Editing a nanobody against mycoredoxin

The target is mycoredoxin from a Chloroflexota bacterium: MSNGIMMYSTTWCPDCRTAKRVFKEEQIAYTEIDIEKDESARDLVVKLNGGNQVVPTIVFPDGSMLAEPSAAVLKEKIASLR

The starting nanobody, numbered sequentially along its chain, is: QVQLQESGGGLVQAGGSLRLSCAASGNTAYIQFMGWYRQAPGKERELVAGILNGINLVYADSVKGRFTISRDNAKNTVYLQMNSLKPEDTAVYYCAVLRLPGEDSDEAYFYWGQGTQVTVSS

Folding the sequences together gives this model.
């Protein structure tokens, strides 16, 4: 589904790779914005995380957010949305 | 494509109030963020306030407690109530929408209004 999960990321981001793997394993579509290429998105991510540039920052359709989640936490969150 | 129509800016004395509004039209499906950024002369555009997924409120630290953002879901409209205005709030305020990909775009994209001037005199 094209309206759902947004992942704010950077190109060189090990935790982002972990999140992408989980999304692939769970067959979950998501949209990605590279905050190194979009200053307005970067400023939003910084404000969402109390002044820190935290990637990945993942925003879900229910309005909840996870910052740098472990694979286990992310899988649990995905399961809760099913 | 999203079109944004802003209103409510102007000149006000320090301590005064203004209310900005921004209505989105066109392809308004899948709006993830809607709110305001501002840009003062010689400075970078910065986030002021917004609503993420229609639920989560975001504020810059410099405006917390003075500015209130709200939404009219039926009209795809957000409002910024700006109280206790200070000269440092002087800037062009831009309505911003971040829309997720849809039929007319394969990428998430920020859409911007034309900007409305807010000037706070001492």
């Amino acid at each position: 589904m094209s309206n759902g999960i947004m992942m704010y990321s950077t190109t060189w981001c090990p935790d982002c790779r972990t999140a992408k793997r989980v999304f692939k394993e769970e067959q979950i579509a998501y949209t990605e914005i590279d905050i190194e290429k979009d200053e307005s998105a970067r400023d939003l991510v910084v404000k969402l995380n109390g002044g820190n540039q935290v990637v990945p920052t993942i925003v879900f359709p229910d309005g909840s957010m996870l910052a740098e989640p472990s694979a286990a936490v992310l899988k649990e969150k995905i399961a809760s949305l099913r | 494509q999203v079109q944004l129509q802003e209103s409510g800016g102007g000149l006000v004395q320090a301590g005064g109030s203004l209310r900005l509004s921004c209505a989105a039209s066109g392809n308004t499906a899948y709006i993830q963020f809607m709110g305001w950024y501002r840009q003062a002369p010689g400075k970078e555009r910065e986030l002021v306030a917004g609503i993420l997924n229609g639920i989560n409120l975001v504020y810059a630290d410099s405006v917390k407690g003075r500015f209130t953002i709200s939404r009219d879901n039926a009209k795809n409209t957000v409002y910024l109530q700006m109280n206790s205005l200070k000269p440092e709030d002087t800037a062009v305020y831009y309505c911003a929408v971040l829309r997720l990909p849809g039929e007319d775009s394969d990428e998430a994209y920020f859409y911007w209004g034309q900007g409305t001037q807010v000037t706070v005199s001492s």

Every structure here, and every gain, loss or lack of change, is estimated by computation and has not been measured.

How does the starting design, our first incumbent, respond to Leu52 to Thr in CDR2 and Phe110 to Arg in CDR3? With a large predicted loss, so both edits are discarded. Leu52 rests against the target's Leu48 and Val59, and Phe110 against its Asp38, Ser40 and Ala41. The mutant cannot be placed reliably, perhaps because both hydrophobic contacts are handed to more polar side chains.

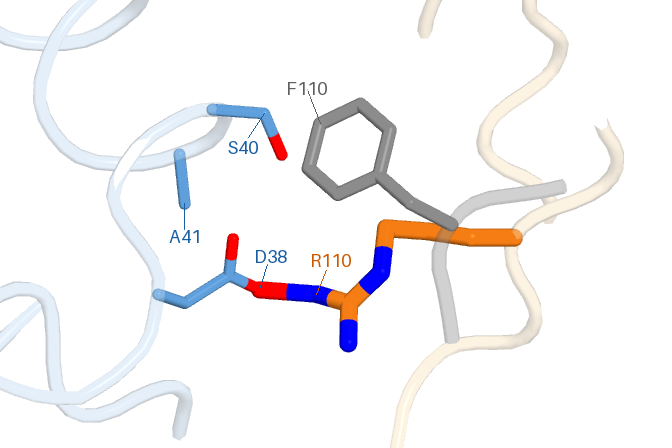
Phe110 to Arg beside the target's Asp38, Ser40 and Ala41, with the old side chain gray, the new one orange and target residues blue. Each close-up shows one of several predicted models, with close polar atoms joined by dashes; the description keeps to bonds found in a majority of the models.

What comes of Leu98 to Ile and Pro101 to Val, both in CDR3? The predicted loss is large. The original residues meet the target's Tyr8 and Thr31 respectively, while the mutant has no dependable binding position. Both replacements are still hydrophobic, so branching or loop shape may be the issue.

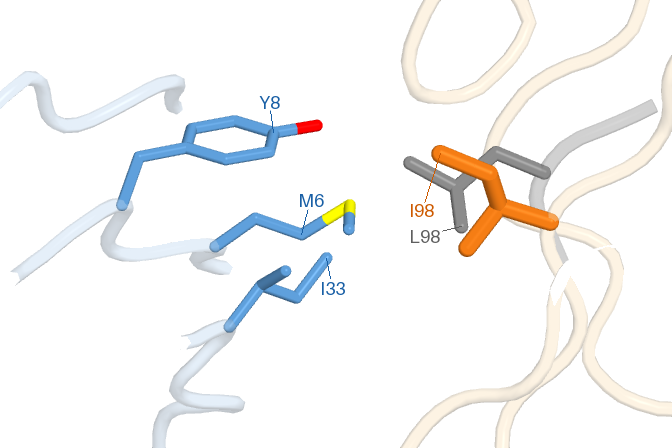
Leu98 to Ile near the target's Met6, Tyr8 and Ile33.

What happens with Gln32 to His in CDR1 and Asn56 to Arg in CDR2? A large predicted gain makes this mutant the incumbent. His32 retains glutamine's contact with the target's Met6 and hydrogen bond to Tyr8, and also reaches Val59. Arg56 keeps the hydrogen bond to the backbone of the target's Gly63 and now lies against that residue, as does the binder's Ile55. Adding contact while preserving hydrogen bonds plausibly helps, though the credit cannot be divided.

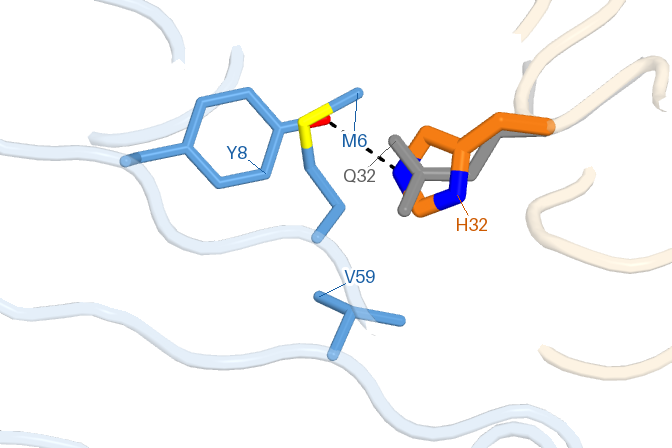
Gln32 to His with the target's Met6, Tyr8 and Val59.

How do the CDR2 edits Asn53 to Ile and Val58 to Tyr fare? They bring a large predicted loss. Asn53 hydrogen bonds to the backbone of the target's Phe60, and Val58 fits against its Lys47 and Leu48. No trustworthy complex emerges for the mutant. An isoleucine side chain cannot make that bond, and tyrosine may crowd the target's helix.

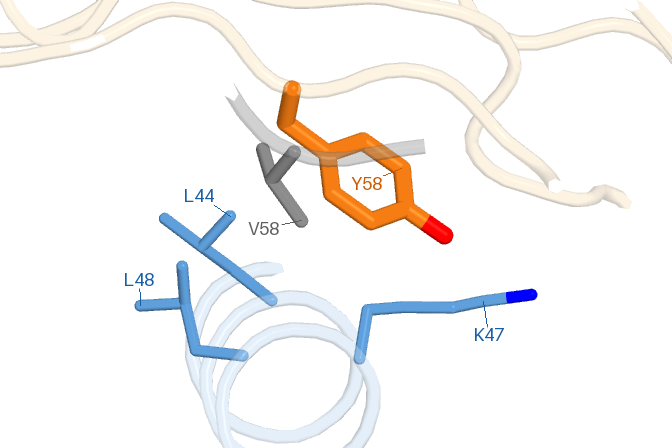
Val58 to Tyr beside the target's Leu44, Lys47 and Leu48.

What follows from Pro101 to Tyr and Phe110 to Asp in CDR3? A large loss is predicted. The incumbent touches the target's Thr31 with the proline and Asp38, Ser40 and Ala41 with the phenylalanine, but the mutant's placement is uncertain. Losing proline may loosen the loop, and aspartate would put a negative charge near Asp38.

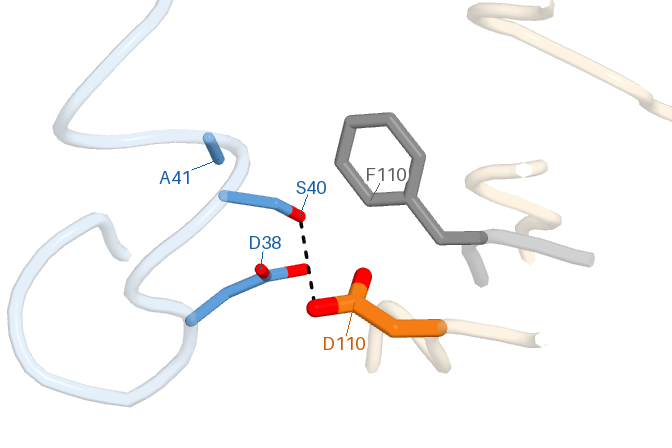
Phe110 to Asp near the target's Asp38, Ser40 and Ala41.

What if Phe110 to Asp comes with another CDR3 edit, Leu100 to Gly? This gives a large predicted loss. Leu100 covers the target's Gly4, Met6 and Thr31, whereas glycine only grazes Thr31. Asp110 trades the ring's contacts for a likely repulsion from the target's Asp38. The binder's Leu47 also loses its backbone hydrogen bond to the target's Asp43.

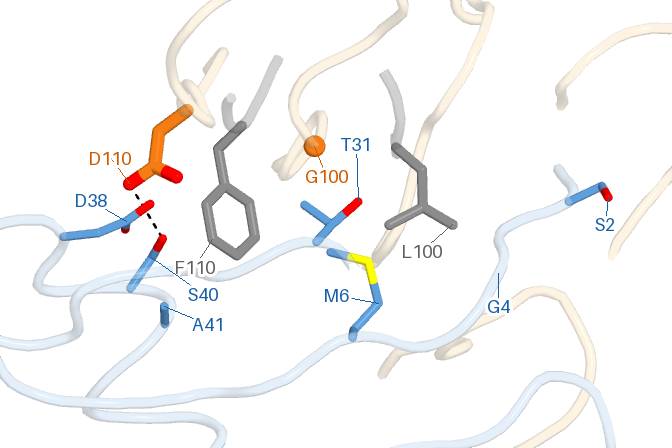
Phe110 to Asp and Leu100 to Gly with the target's Gly4, Met6, Thr31, Asp38, Ser40 and Ala41.

Where do Ile55 to Val in CDR2 and Arg99 to Lys in CDR3 lead? To a predicted gain, and both join the incumbent. Ile55 leans on the target's Asp62 and Gly63, which the shorter valine only brushes, and neither residue at binder position 99 holds a lasting contact. The contacts do not explain the gain.

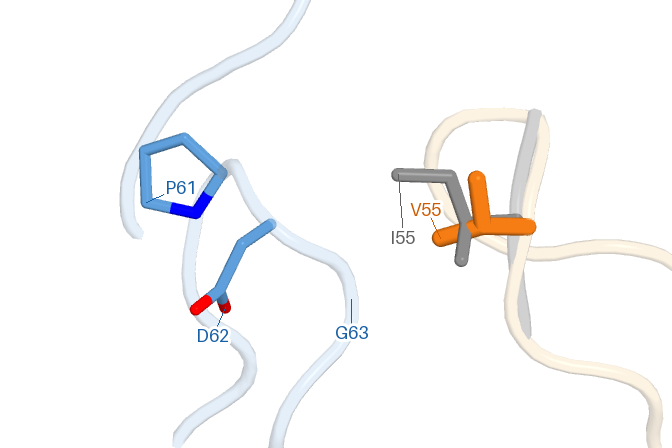
Ile55 to Val near the target's Pro61, Asp62 and Gly63.

What is the effect of Ile31 to Glu in CDR1 with Phe110 to Leu? The mutant suffers a large predicted loss. Ile31 has only a faint contact with the target's Met1, and glutamate has nothing steady. Leu110 just skims the target's Ser40, and the binder's Leu98 comes away from Tyr8. Leucine is hydrophobic but seems a poor substitute for the broad, flat ring.

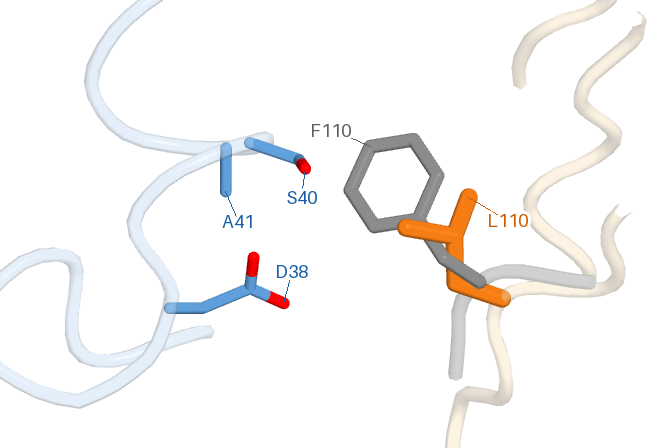
Phe110 to Leu with the target's Asp38, Ser40 and Ala41.

How does CDR2 take Leu52 to Gly and Asn53 to Arg? The result is a large predicted loss. Leu52 sits among the target's Leu44, Leu48 and Val59, while Asn53 bonds to its Phe60 backbone and touches Pro61. The mutant finds no convincing fit. Glycine would leave the hydrophobic patch uncovered, and arginine may be too long for asparagine's role.

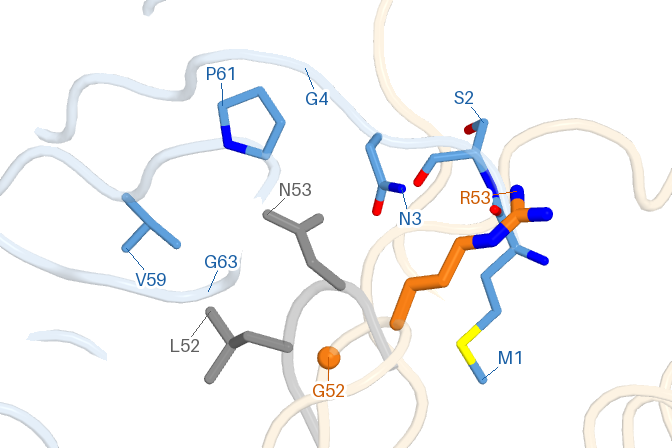
Leu52 to Gly and Asn53 to Arg, overlaid on the incumbent's pose, near the target's Gly4, Val59, Pro61 and Gly63.

What about Tyr30 to Val in CDR1 and Leu100 to Ile? Together they produce a large predicted loss. Valine gives up the tyrosine's contact with the target's Ser2. Residue 100 leaves the target's Gly4, Met6 and Thr31 and turns up against Asp43, Leu44 and Lys47 on the helix. This suggests that the whole nanobody is modelled in a different orientation.

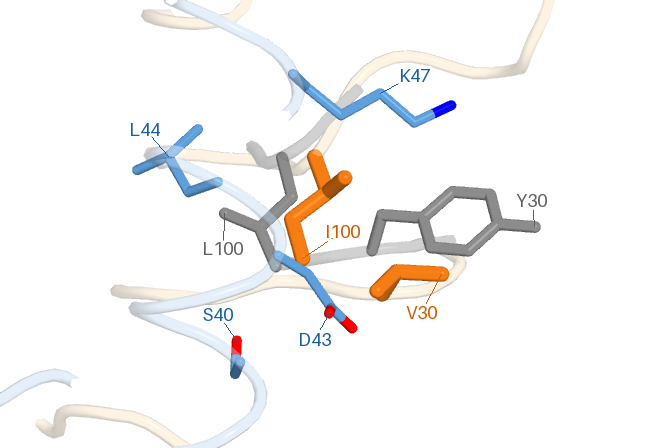
Leu100 to Ile and Tyr30 to Val, with the old binder overlaid on the new pose, near the target's Ser40, Asp43, Leu44 and Lys47.

How do Phe33 to Tyr in CDR1 and Phe110 to Thr turn out? The prediction is a large loss. Phe33 meets the target's Leu44, and Phe110 the start of the same helix, but the mutant's binding position is unresolved. A hydroxyl may be unwelcome beside Leu44, and threonine offers far less surface than a ring.

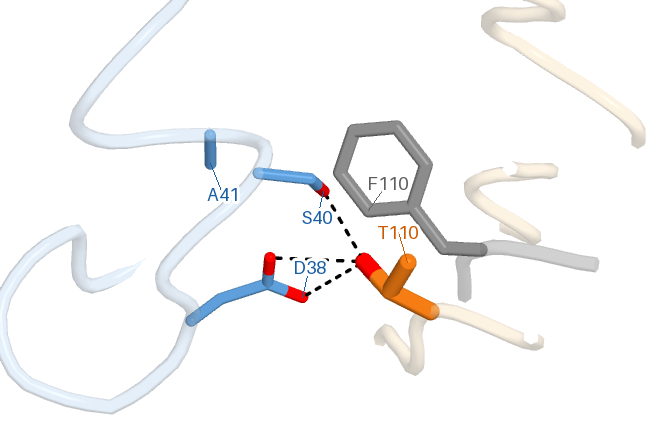
Phe110 to Thr beside the target's Asp38, Ser40 and Ala41.

What results from His32 to Leu and Val58 to Ala? A large predicted loss follows. Leu32 keeps the target's Met6 and picks up Thr31, but lacks histidine's Val59 contact and hydrogen bond to Tyr8. Val58 nestles against the target's Leu44, Lys47 and Leu48, while alanine scarcely reaches the leucines. The binder's Leu52 gains contact with Met6 and Tyr8, apparently without compensating.

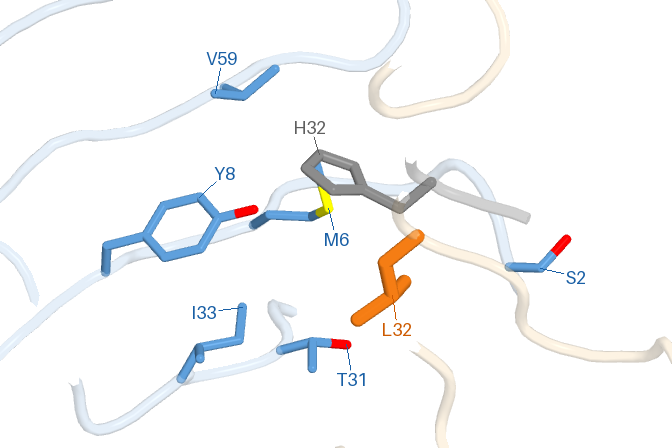
His32 to Leu with the target's Met6, Tyr8, Thr31 and Val59.

And if Val58 to Ala is paired with Leu100 to Phe? There is a predicted loss, though a milder one. Ala58 again falls short of the helix, making it a shared suspect. Phe100 keeps the target's Thr31 but lets go of Gly4 and Met6. The binder's Asp106 and Ala108 form backbone hydrogen bonds with the backbone of the target's Glu32, which is not enough to displace the incumbent.

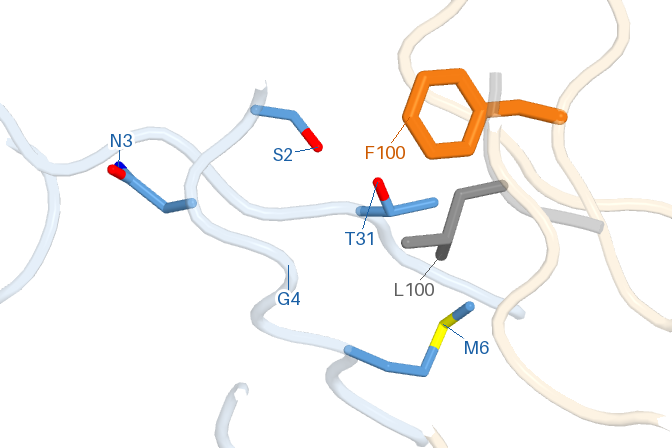
Leu100 to Phe near the target's Gly4, Met6 and Thr31.

What do Arg56 to Asn and Phe110 to Tyr do? They cause a large predicted loss. The restored Asn56 still bonds to the target's Gly63 backbone but lacks arginine's additional contact there. Tyr110 stays against the target's Asp38 and Ser40 and hydrogen bonds to the Ala41 backbone, while the binder's Leu98 loses Tyr8. Either edit could be responsible, and a new hydrogen bond evidently guarantees nothing.

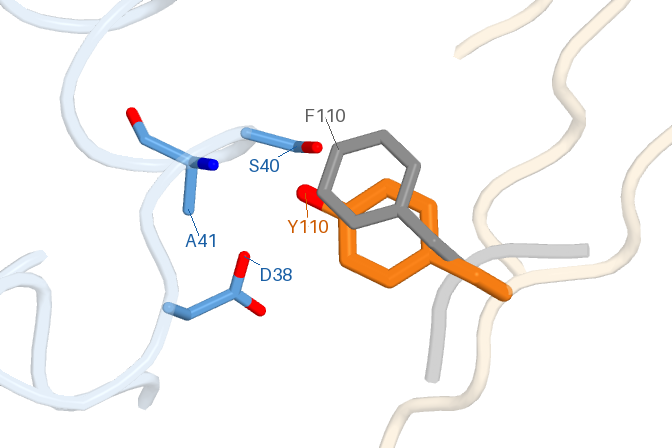
Phe110 to Tyr with the target's Asp38, Ser40 and Ala41.

How does Gly54 to Asn in CDR2 combine with Phe110 to Leu? The pair shows a large predicted loss. Binder position 54 makes no persistent contact before or after, and Leu110 only glances off the target's Asp38 and Ser40. That weakened contact recurs with a different partner edit, pointing toward the missing ring, although glycine's flexibility could also matter.

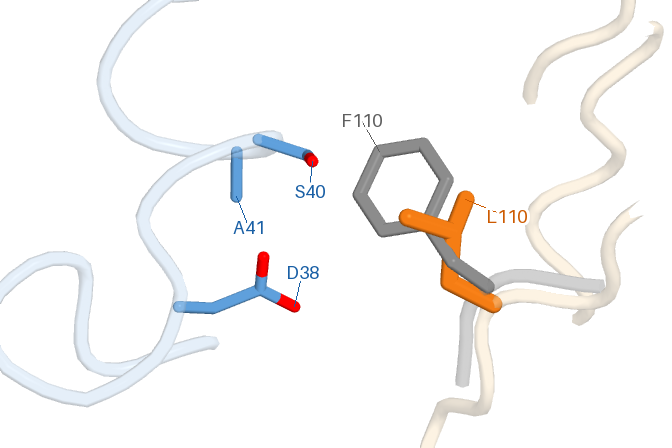
Phe110 to Leu near the target's Asp38, Ser40 and Ala41.

What becomes of a mutant with Tyr30 to His and, in CDR3, Ala108 to Ile? It takes a large predicted loss. Tyr30 touches the target's Ser2, and Ala108 lies just within reach of its Met6, Thr31 and Ile33. The mutant cannot be positioned with confidence. Isoleucine may be too bulky so near the target's strands, but the edit at 30 could contribute.

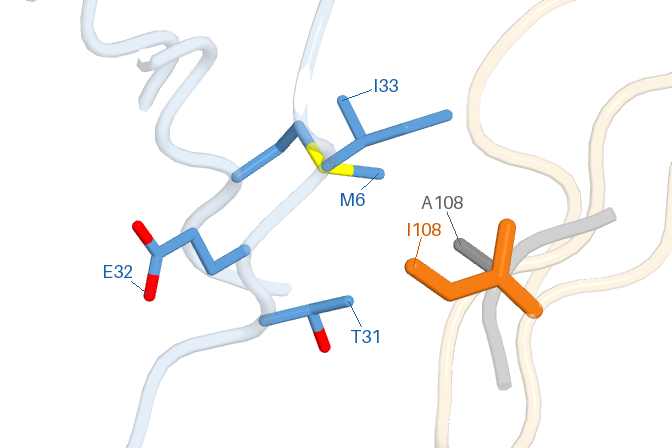
Ala108 to Ile, overlaid on the incumbent's pose, with the target's Met6, Thr31, Glu32 and Ile33.

What happens when His32 to Leu accompanies Phe110 to Asp? The outcome is a large predicted loss, with no reliable complex to inspect. Leucine cannot reproduce histidine's hydrogen bond to the target's Tyr8, and aspartate would replace a ring with a like charge beside its Asp38. Both edits have appeared in earlier losses, though never alone.

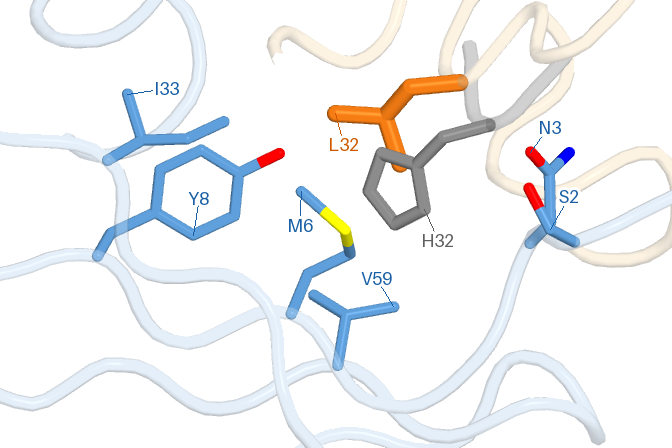
His32 to Leu near the target's Met6, Tyr8, Ile33 and Val59.

How do Arg56 to Tyr and Phe110 to Leu perform? A large loss is predicted, and the mutant's orientation is unclear. Arg56 bonds to the target's Gly63 backbone, which a rigid tyrosine may struggle to do. Leucine at 110, as earlier models suggest, probably covers little of the target's Asp38, Ser40 and Ala41.

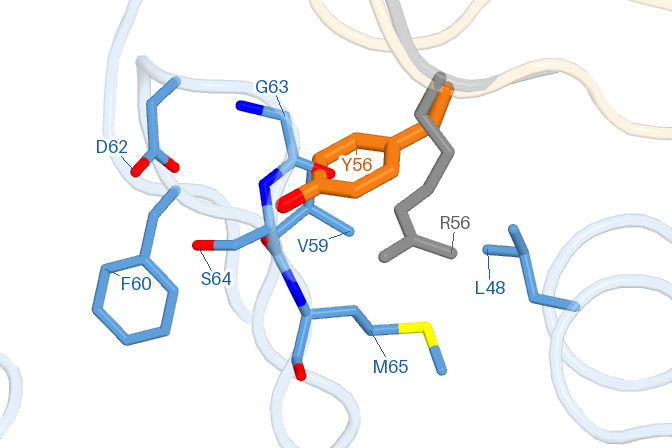
Arg56 to Tyr, overlaid on the incumbent's pose, near the target's Asp62, Gly63, Ser64 and Met65.

What comes of Leu100 to Asn and Glu103 to Gly in CDR3? A predicted gain makes this the new incumbent. Asn100 exchanges leucine's contacts with the target's Gly4, Met6 and Thr31 for a hydrogen bond to Thr31. Position 103 has no stable contact either way, but the binder's Ala108 now meets the target's Met6 and pairs backbones with Glu32. That pairing also arose in the Phe100 mutant, which lost, so the Thr31 bond, a more flexible loop or one less negative charge may contribute.

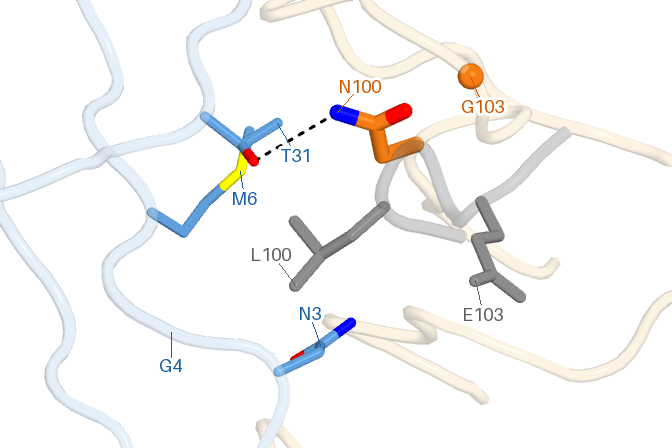
Leu100 to Asn and Glu103 to Gly with the target's Asn3, Gly4, Met6 and Thr31.

This incumbent is the best design overall, with a confidently modelled interface and a large predicted gain over the start. It carries Gln32 to His, Ile55 to Val, Asn56 to Arg, Arg99 to Lys, Leu100 to Asn and Glu103 to Gly: QVQLQESGGGLVQAGGSLRLSCAASGNTAYIHFMGWYRQAPGKERELVAGILNGVRLVYADSVKGRFTISRDNAKNTVYLQMNSLKPEDTAVYYCAVLKNPGGDSDEAYFYWGQGTQVTVSS

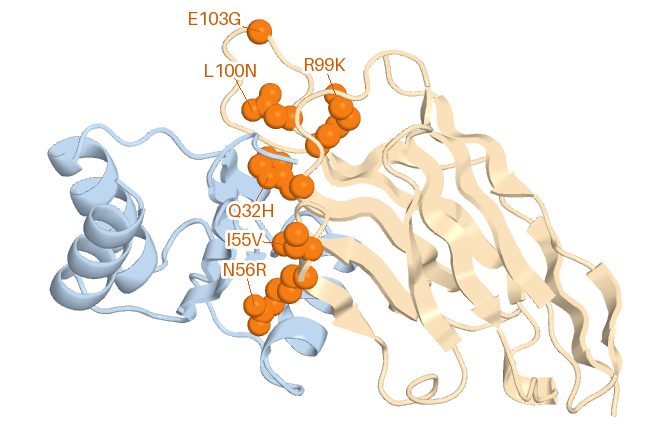
The whole final complex, with the target pale blue, the binder pale orange and side chains that differ from the start as orange spheres.

Because every mutant carries two edits, preferences at single positions remain inferences. Along the target's helix, the predictions favor close hydrophobic contact: the binder's Phe33, Leu52 and Val58 around Leu44, Leu48 and nearby Val59, and Phe110 over Asp38, Ser40 and Ala41. The framework's Tyr37, Leu47 and Trp112 also meet this helix but go untested.

On the target's strands, the predictions favor polar groups with hydrogen-bond partners: the binder's Asn53 to the Phe60 backbone, Arg56 to the Gly63 backbone and Asn100 to Thr31. Beside these, the binder's Leu98 covers Met6 and Tyr8, and a small Ala108 joins Asp106 in backbone pairing with Glu32. Histidine is favored at 32, where it ends up against Met6 and Thr31, although its earlier bond to Tyr8 is not evident in the final model.

The predictions disfavor replacing Phe110, since every mutant with Arg, Asp, Leu, Thr or Tyr there shows a large loss. They also argue against shrinking Leu52, resizing Val58, giving up Asn53 or adding bulk at 108, and they warn that even a swap as modest as leucine to isoleucine may not preserve the fit.